Side-chain substitutions in a nanobody against a Burkholderiales lipoyl-binding domain

The surface covered by the nanobody, on a lipoyl-binding domain-containing protein from Burkholderiales, consisted mostly of loops, flanked by strand residues and mixing nonpolar side chains with aspartates. All structures and binding effects described here were predicted by computation, and none was measured.

Target sequence: MSQEIEIRTDTAGTLLKIVAAPDALMSAGDDIAIMESMKMEIPLQAPAAGFIAEFFFEEGALLEEDAVLARFVLS

Starting nanobody sequence: QVQLQESGGGLVQAGGSLRLSCVASGRSISDDSGVWFRQAPGKERKFVAAIRDDITRYAESVKGRFTISRDNAKNTVHLQMNSLKPEDTAVYYCHSHERNTIYSYWGKGTQVTVSS

In silico complex, binder last:
């Protein structure tokens, strides 16, 4: 049975770019998305092997700290 | 210019087998996340199978019948489809996602038709 987790933002910021392709397998450390916070581009990375099942926001969205960005299925 | 070319589709009777191939040109896809999708007439495109670093994932509807594999020497991803059913009828698309980039590549699709 696959385990699912939430991919959450570390800080408030703008969702600048979605990098991960849904359903494509990822390795730990692969970029999911790029956030812009405090004028810095900060990658949000896969915590483990798995894939993105669903993104909850679109590029350009303003996200608060600890927002749920995506549903991630562990491999 | 990067191109993905699917082949191996066709007409087959239920219970039969087909082997799809997706050959990439213009760059190596050995480090990419490879995916097969399919789209039946009038329906949305759906996930079939994925491969990366010898790890594989399958849609529940094809598990045990389909096998995805990769031949890096030939820059090719395969989908072996066994025990085919009429509901497997669709255009099958190859997709390759370049690691750590926004770049994804799609093939033009190959028709698979499974008759009763």
């Amino acid at each position: 049975m696959s385990q699912e987790i939430e991919i959450r933002t570390d800080t408030a910021g703008t969702l600048l770019k979605i990098v991960a392709a849904p359903d494509a397998l990822m390795s730990a450390g692969d970029d999911i998305a790029i956030m812009e916070s405090m004028k810095m581009e900060i990658p949000l990375q896969a915590p483990a092997a798995g894939f993105i099942a669903e993104f909850f926001f679109e590029e350009g969205a303003l996200l608060e700290e600890d927002a749920v960005l995506a549903r991630f299925v562990l491999s | 210019q990067v191109q993905l070319q699917e082949s191996g589709g066709g007409l087959v009777q239920a219970g039969g087998s087909l082997r799809l191939s997706c050959v990439a040109s213009g760059r190596s896809i050995s480090d990419d996340s490879g995916v097969w999708f399919r789209q039946a007439p009038g329906k949305e495109r759906k996930f079939v199978a994925a491969i990366r670093d010898d790890i594989t994932r399958y849609a529940e509807s094809v598990k045990g019948r389909f096998t995805i594999s990769r031949d890096n020497a030939k820059n090719t991803v395969h989908l072996q489809m066994n025990s085919l059913k009429p509901e497997d009828t669709a255009v099958y698309y190859c997709h390759s996602h370049e690691r750590n980039t926004i770049y994804s590549y799609w093939g033009k699709g190959t028709q698979v038709t499974v008759s009763s």

Residues were numbered sequentially along each chain, without an antibody numbering scheme. Each mutant was compared with the parent sequence, meaning the best design up to that point.

The substitution I102Y replaced a CDR3 isoleucine that lay against target Val19. The mutant ranked lower and was dropped. It could not be placed on the target with confidence, possibly because the site did not accommodate a rigid aromatic ring.

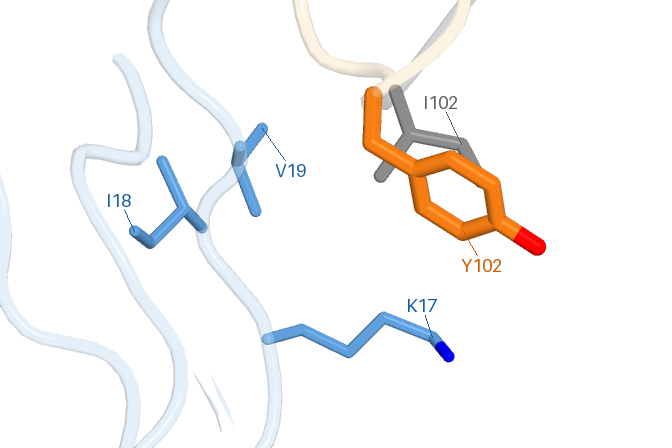
I102Y near target Lys17, Ile18 and Val19, with the old side chain in gray, the new one in orange and target residues in blue. Each close-up shows one of several predicted models, with close polar atoms joined by dashes; the text goes by what most predictions agree on, which may be fewer bonds.

N100H, also in CDR3, changed an asparagine that hydrogen-bonded to the backbone of target Asp31. Predicted binding was greatly reduced, and no reliable binding position emerged. Histidine can form hydrogen bonds, but its ring may not have matched the geometry of the small amide.

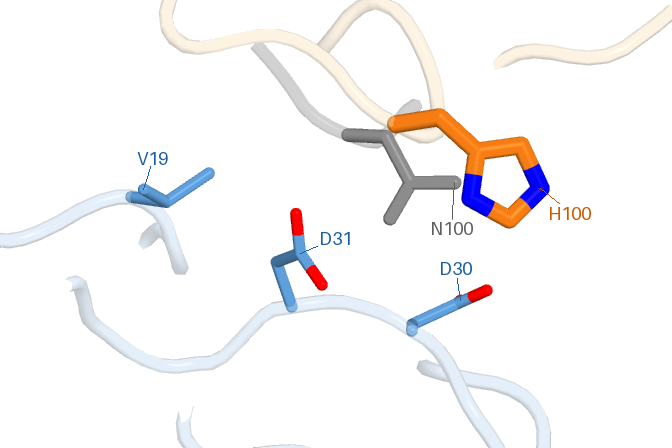
N100H laid onto the parent's pose, with target Val19, Asp30 and Asp31.

N100Y put tyrosine in place of the same asparagine, the partner of the target's Asp31 backbone. This mutant underperformed badly in silico, and its placement was also uncertain. Both results suggested that a compact polar group suited this position better than a ring, and Asn100 was retained.

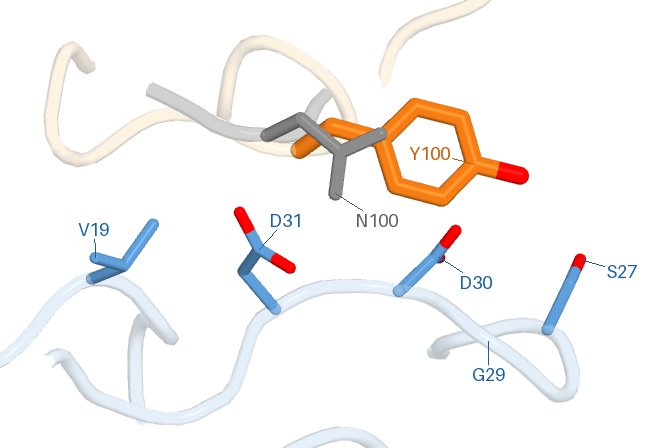
N100Y laid onto the parent's pose, with target Val19, Ser27, Gly29, Asp30 and Asp31.

In CDR2, R52V removed an arginine that rested on target Leu25, hydrogen-bonded to its backbone and formed a salt bridge with target Asp30. The substitution was expected to hurt considerably and was rejected. No dependable complex was obtained. Short, branched valine may have lacked the reach to cover Leu25 as the arginine's hydrocarbon stem had.

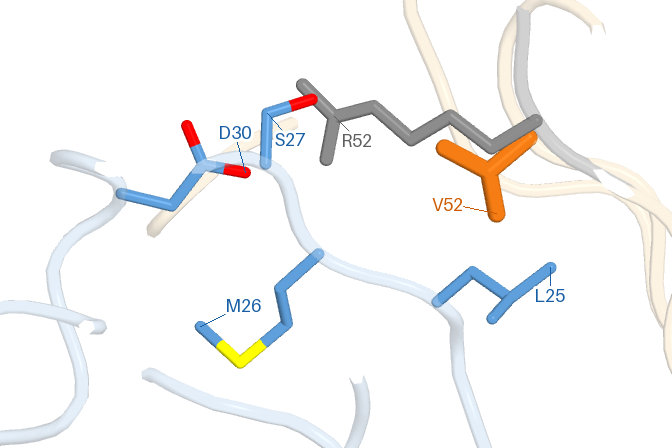
R52V laid onto the parent's pose, with target Leu25, Met26, Ser27 and Asp30.

H95F altered a histidine at the base of CDR3 that only grazed target Ala21. Predicted binding was greatly improved, and the mutant became the parent sequence. Phe95 sat against Ala21, where a slightly larger, fully nonpolar ring probably covered the alanine's methyl group better, with no polar nitrogens to bury.

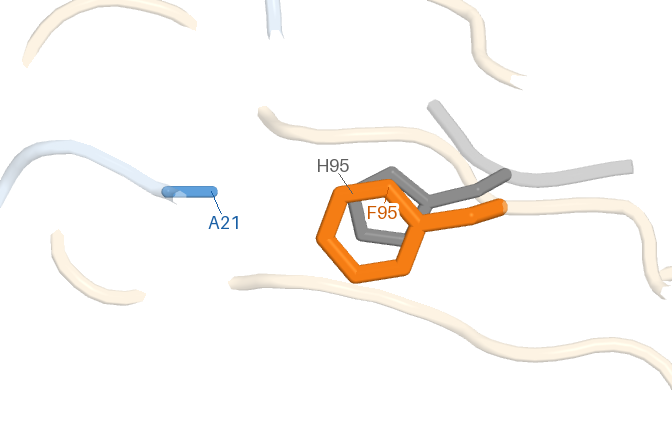
H95F beside target Ala21.

R52L+S104G combined substitutions in CDR2 and CDR3. In this parent, nanobody Arg52 lay on target Leu25 and Met26, still making its backbone hydrogen bond and Asp30 salt bridge, while nanobody Ser104 just brushed target Ala21. The double mutant ranked higher, and both substitutions were carried forward.

Leu52 stayed against Leu25 and Met26 without the polar interactions, and Gly104 made no persistent contact. Nanobody Ser33 also lost its packing against target Ala24. Nonpolar coverage at position 52, which leucine could extend further than valine, thus appeared to matter more than charge. Neither substitution was made alone, so the gain could not be assigned to either.

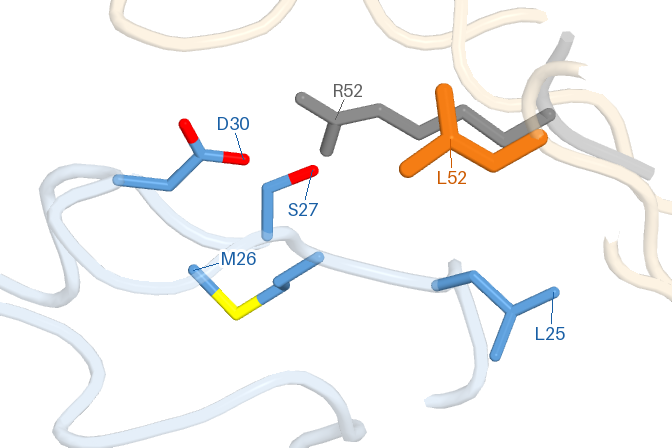
R52L with target Leu25, Met26, Ser27 and Asp30.

R57L replaced another CDR2 arginine, which formed a salt bridge with target Asp23, hydrogen-bonded to that residue's backbone and lay against Asp23, Leu25 and Phe51. Predicted binding was much weaker, so Arg57 stayed. The mutant had no well-defined position on the target. Leucine offered nonpolar surface, but presumably could not replace the charged, hydrogen-bonding tip that engaged Asp23.

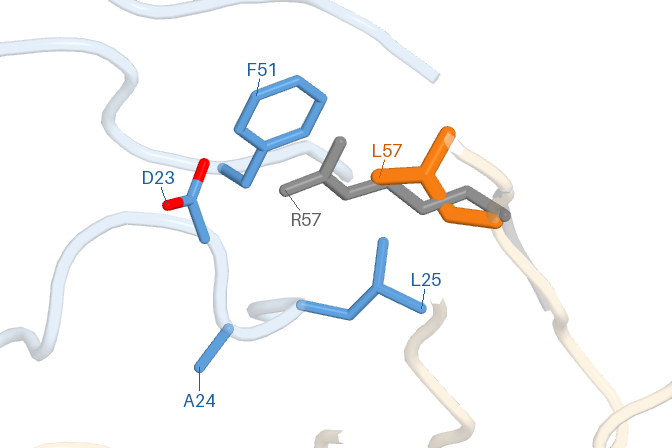
R57L laid onto the parent's pose, with target Asp23, Ala24, Leu25 and Phe51.

T101L changed a CDR3 threonine that had only marginal contact with target Val19. The mutant ranked far below the parent sequence. Leu101 touched Val19 just as lightly, so the contacts did not account for the loss; an effect on the shape of CDR3 was one possibility.

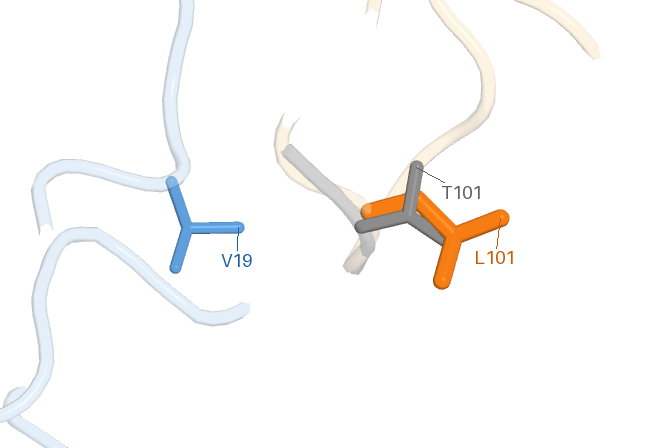
T101L near target Val19.

I55M exchanged a CDR2 isoleucine that skimmed target Leu25 for methionine. This mutant outperformed the parent sequence in silico and replaced it. Met55 settled against target Ala49, suggesting that the longer, flexible side chain reached nonpolar surface that isoleucine could not.

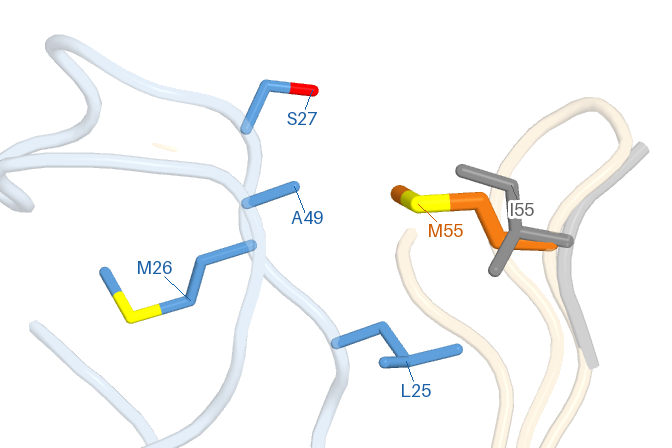
I55M with target Leu25, Met26, Ser27 and Ala49.

L52N introduced an amide in place of the leucine that covered target Leu25 and Met26. Predicted binding fell sharply, and Leu52 was kept. Asn52 remained on Leu25 but lost Met26. New packing of nanobody Met55 on target Leu25 and Ser75, and of nanobody Arg99 on target Asp30, did not compensate. Like the valine result, this pointed to a need for a sufficiently long hydrocarbon segment, which both leucine and arginine supplied.

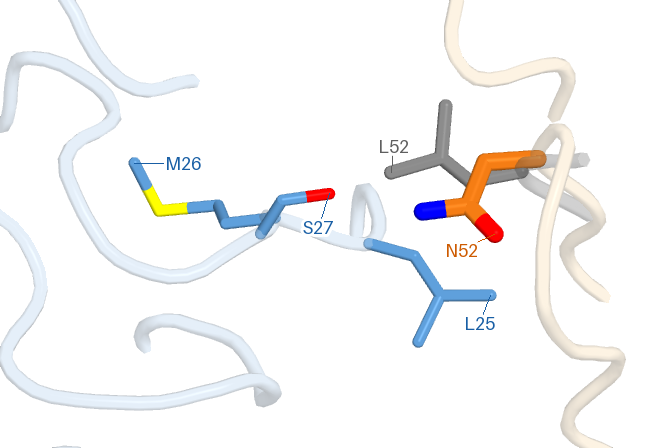
L52N with target Leu25, Met26 and Ser27.

T56S removed a methyl group from a CDR2 threonine in slight contact with target Leu25. Predicted binding was essentially unchanged, and the substitution was not adopted. Ser56 was equally peripheral, although nanobody Arg99 gained packing against target Asp30. The methyl group appeared to contribute little.

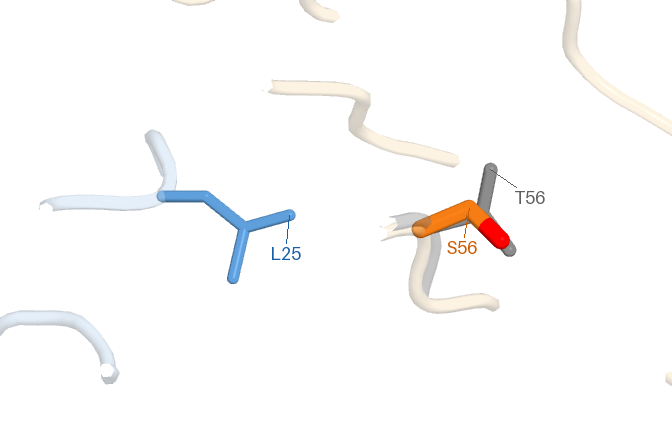
T56S near target Leu25.

R57Y placed tyrosine where arginine paired with target Asp23 and lay on Leu25 and Phe51. The substitution was expected to hurt severely and was discarded. No trustworthy binding arrangement was found. Tyrosine offered a packing surface and a hydroxyl but, like leucine, no positive charge, which the aspartate probably required of its partner.

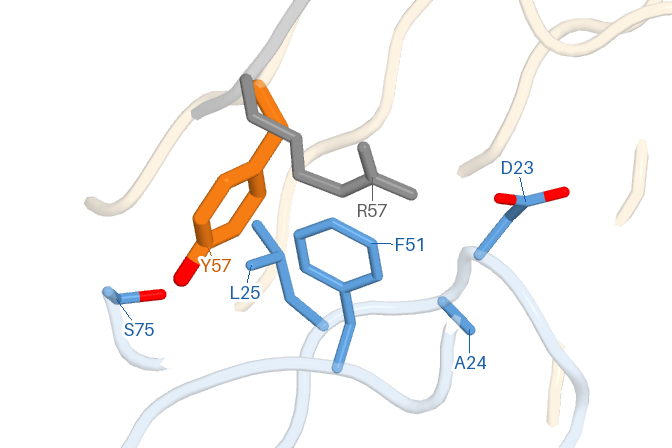
R57Y laid onto the parent's pose, with target Asp23, Ala24, Leu25, Phe51 and Ser75.

T101S shortened the CDR3 threonine that glanced off target Val19. The mutant underperformed in silico, leaving the parent sequence in place. Ser101 made the same faint contact, so the interface again offered no explanation. Because both a larger and a smaller residue fared worse, threonine's branched shape may have helped to organize the loop.

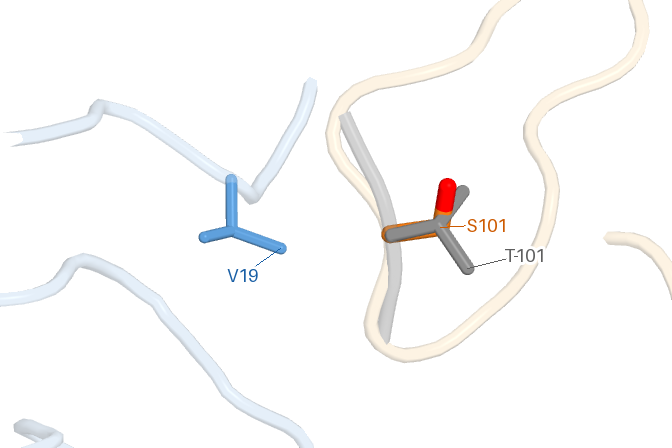
T101S near target Val19.

I102M changed the CDR3 isoleucine that, in the current parent, rested on target Lys17. The two sequences ranked about equally, and Ile102 was retained. Met102 lay on Lys17 as well. A flexible nonpolar chain seemed able to stand in for isoleucine here, whereas the tyrosine ring had not in the starting design.

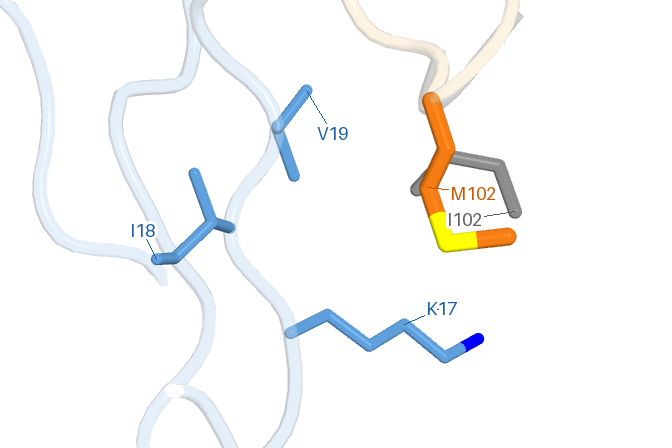
I102M with target Lys17, Ile18 and Val19.

R57L was then made in the parent sequence carrying Met55, where Arg57 still bonded to target Asp23 and lay on Leu25 and Phe51. Once more, predicted binding was far weaker and the mutant was rejected. Its position on the target was unresolved, suggesting that the added Ala49 contact had not lessened the dependence on this arginine.

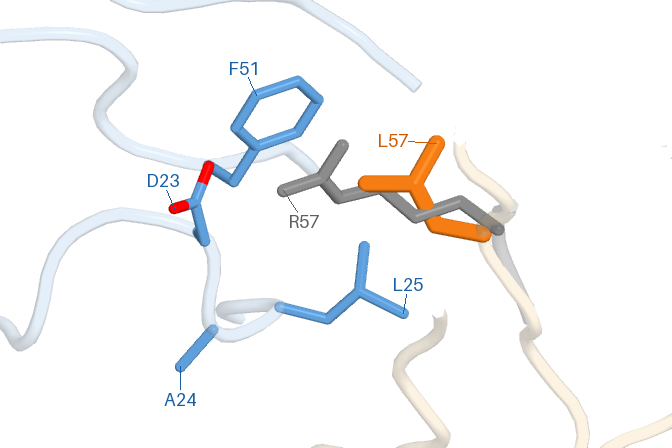
R57L laid onto the Met55 parent's pose, with target Asp23, Ala24, Leu25 and Phe51.

I51V+R99T altered a CDR2 isoleucine that lightly touched target Leu25 and a CDR3 arginine that formed a salt bridge with target Asp30. The double mutant ranked much lower, and neither substitution was kept. Val51 still only skirted Leu25, while Thr99 made minimal contact with Asp30. Loss of the salt bridge was a plausible cause, particularly as position 52 no longer supplied one, but a contribution from I51V could not be excluded.

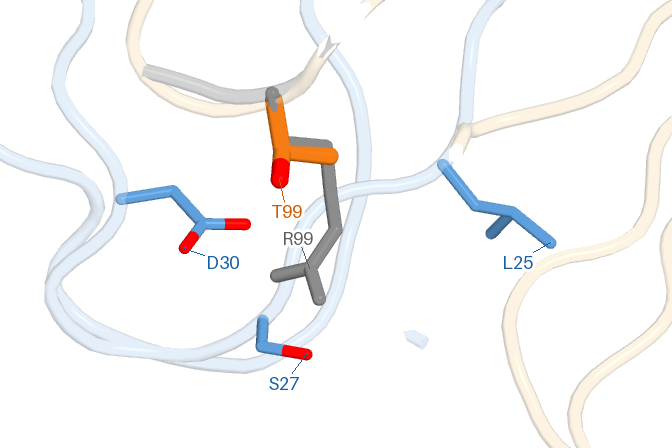
R99T with target Leu25, Ser27 and Asp30.

The best design overall carried R52L+I55M+H95F+S104G. It ranked far higher than the starting nanobody, and its interface was predicted with confidence.

Final nanobody sequence: QVQLQESGGGLVQAGGSLRLSCVASGRSISDDSGVWFRQAPGKERKFVAAILDDMTRYAESVKGRFTISRDNAKNTVHLQMNSLKPEDTAVYYCFSHERNTIYGYWGKGTQVTVSS

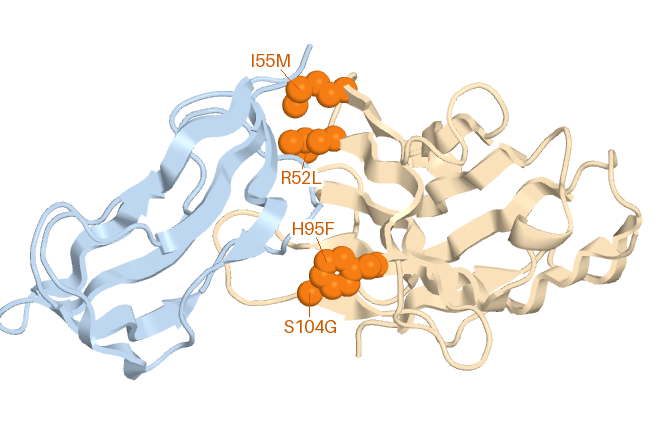
The whole final complex, with the target in pale blue, the nanobody in pale orange and side chains that differ from the start as orange spheres.

Taken together, the predictions favored nonpolar coverage of the target's hydrophobic loop residues: nanobody Phe95 on Ala21, Leu52 on Leu25 and Met26, and Met55 on Ala49. At position 102, isoleucine or methionine served equally against target Lys17. They also favored particular polar partners, namely Arg57 for target Asp23, Asn100 for the Asp31 backbone and, less certainly, Arg99 for Asp30.

Other nanobody residues completed the modelled interface but were never varied. Ser33 and His97 hydrogen-bonded to the backbones of target Leu25 and Val19, respectively, and His97 also lay on Ala20 and Ala21. Val35 covered target Ala24, Ala50 met Leu25, and the framework residues Phe37 and Phe47 rested on Asp23.

The predictions argued against uncharged replacements at position 57, rings at 100, tyrosine at 102, and short side chains such as valine or asparagine at 52. They also favored leaving Thr101 in place, even though it hardly met the target.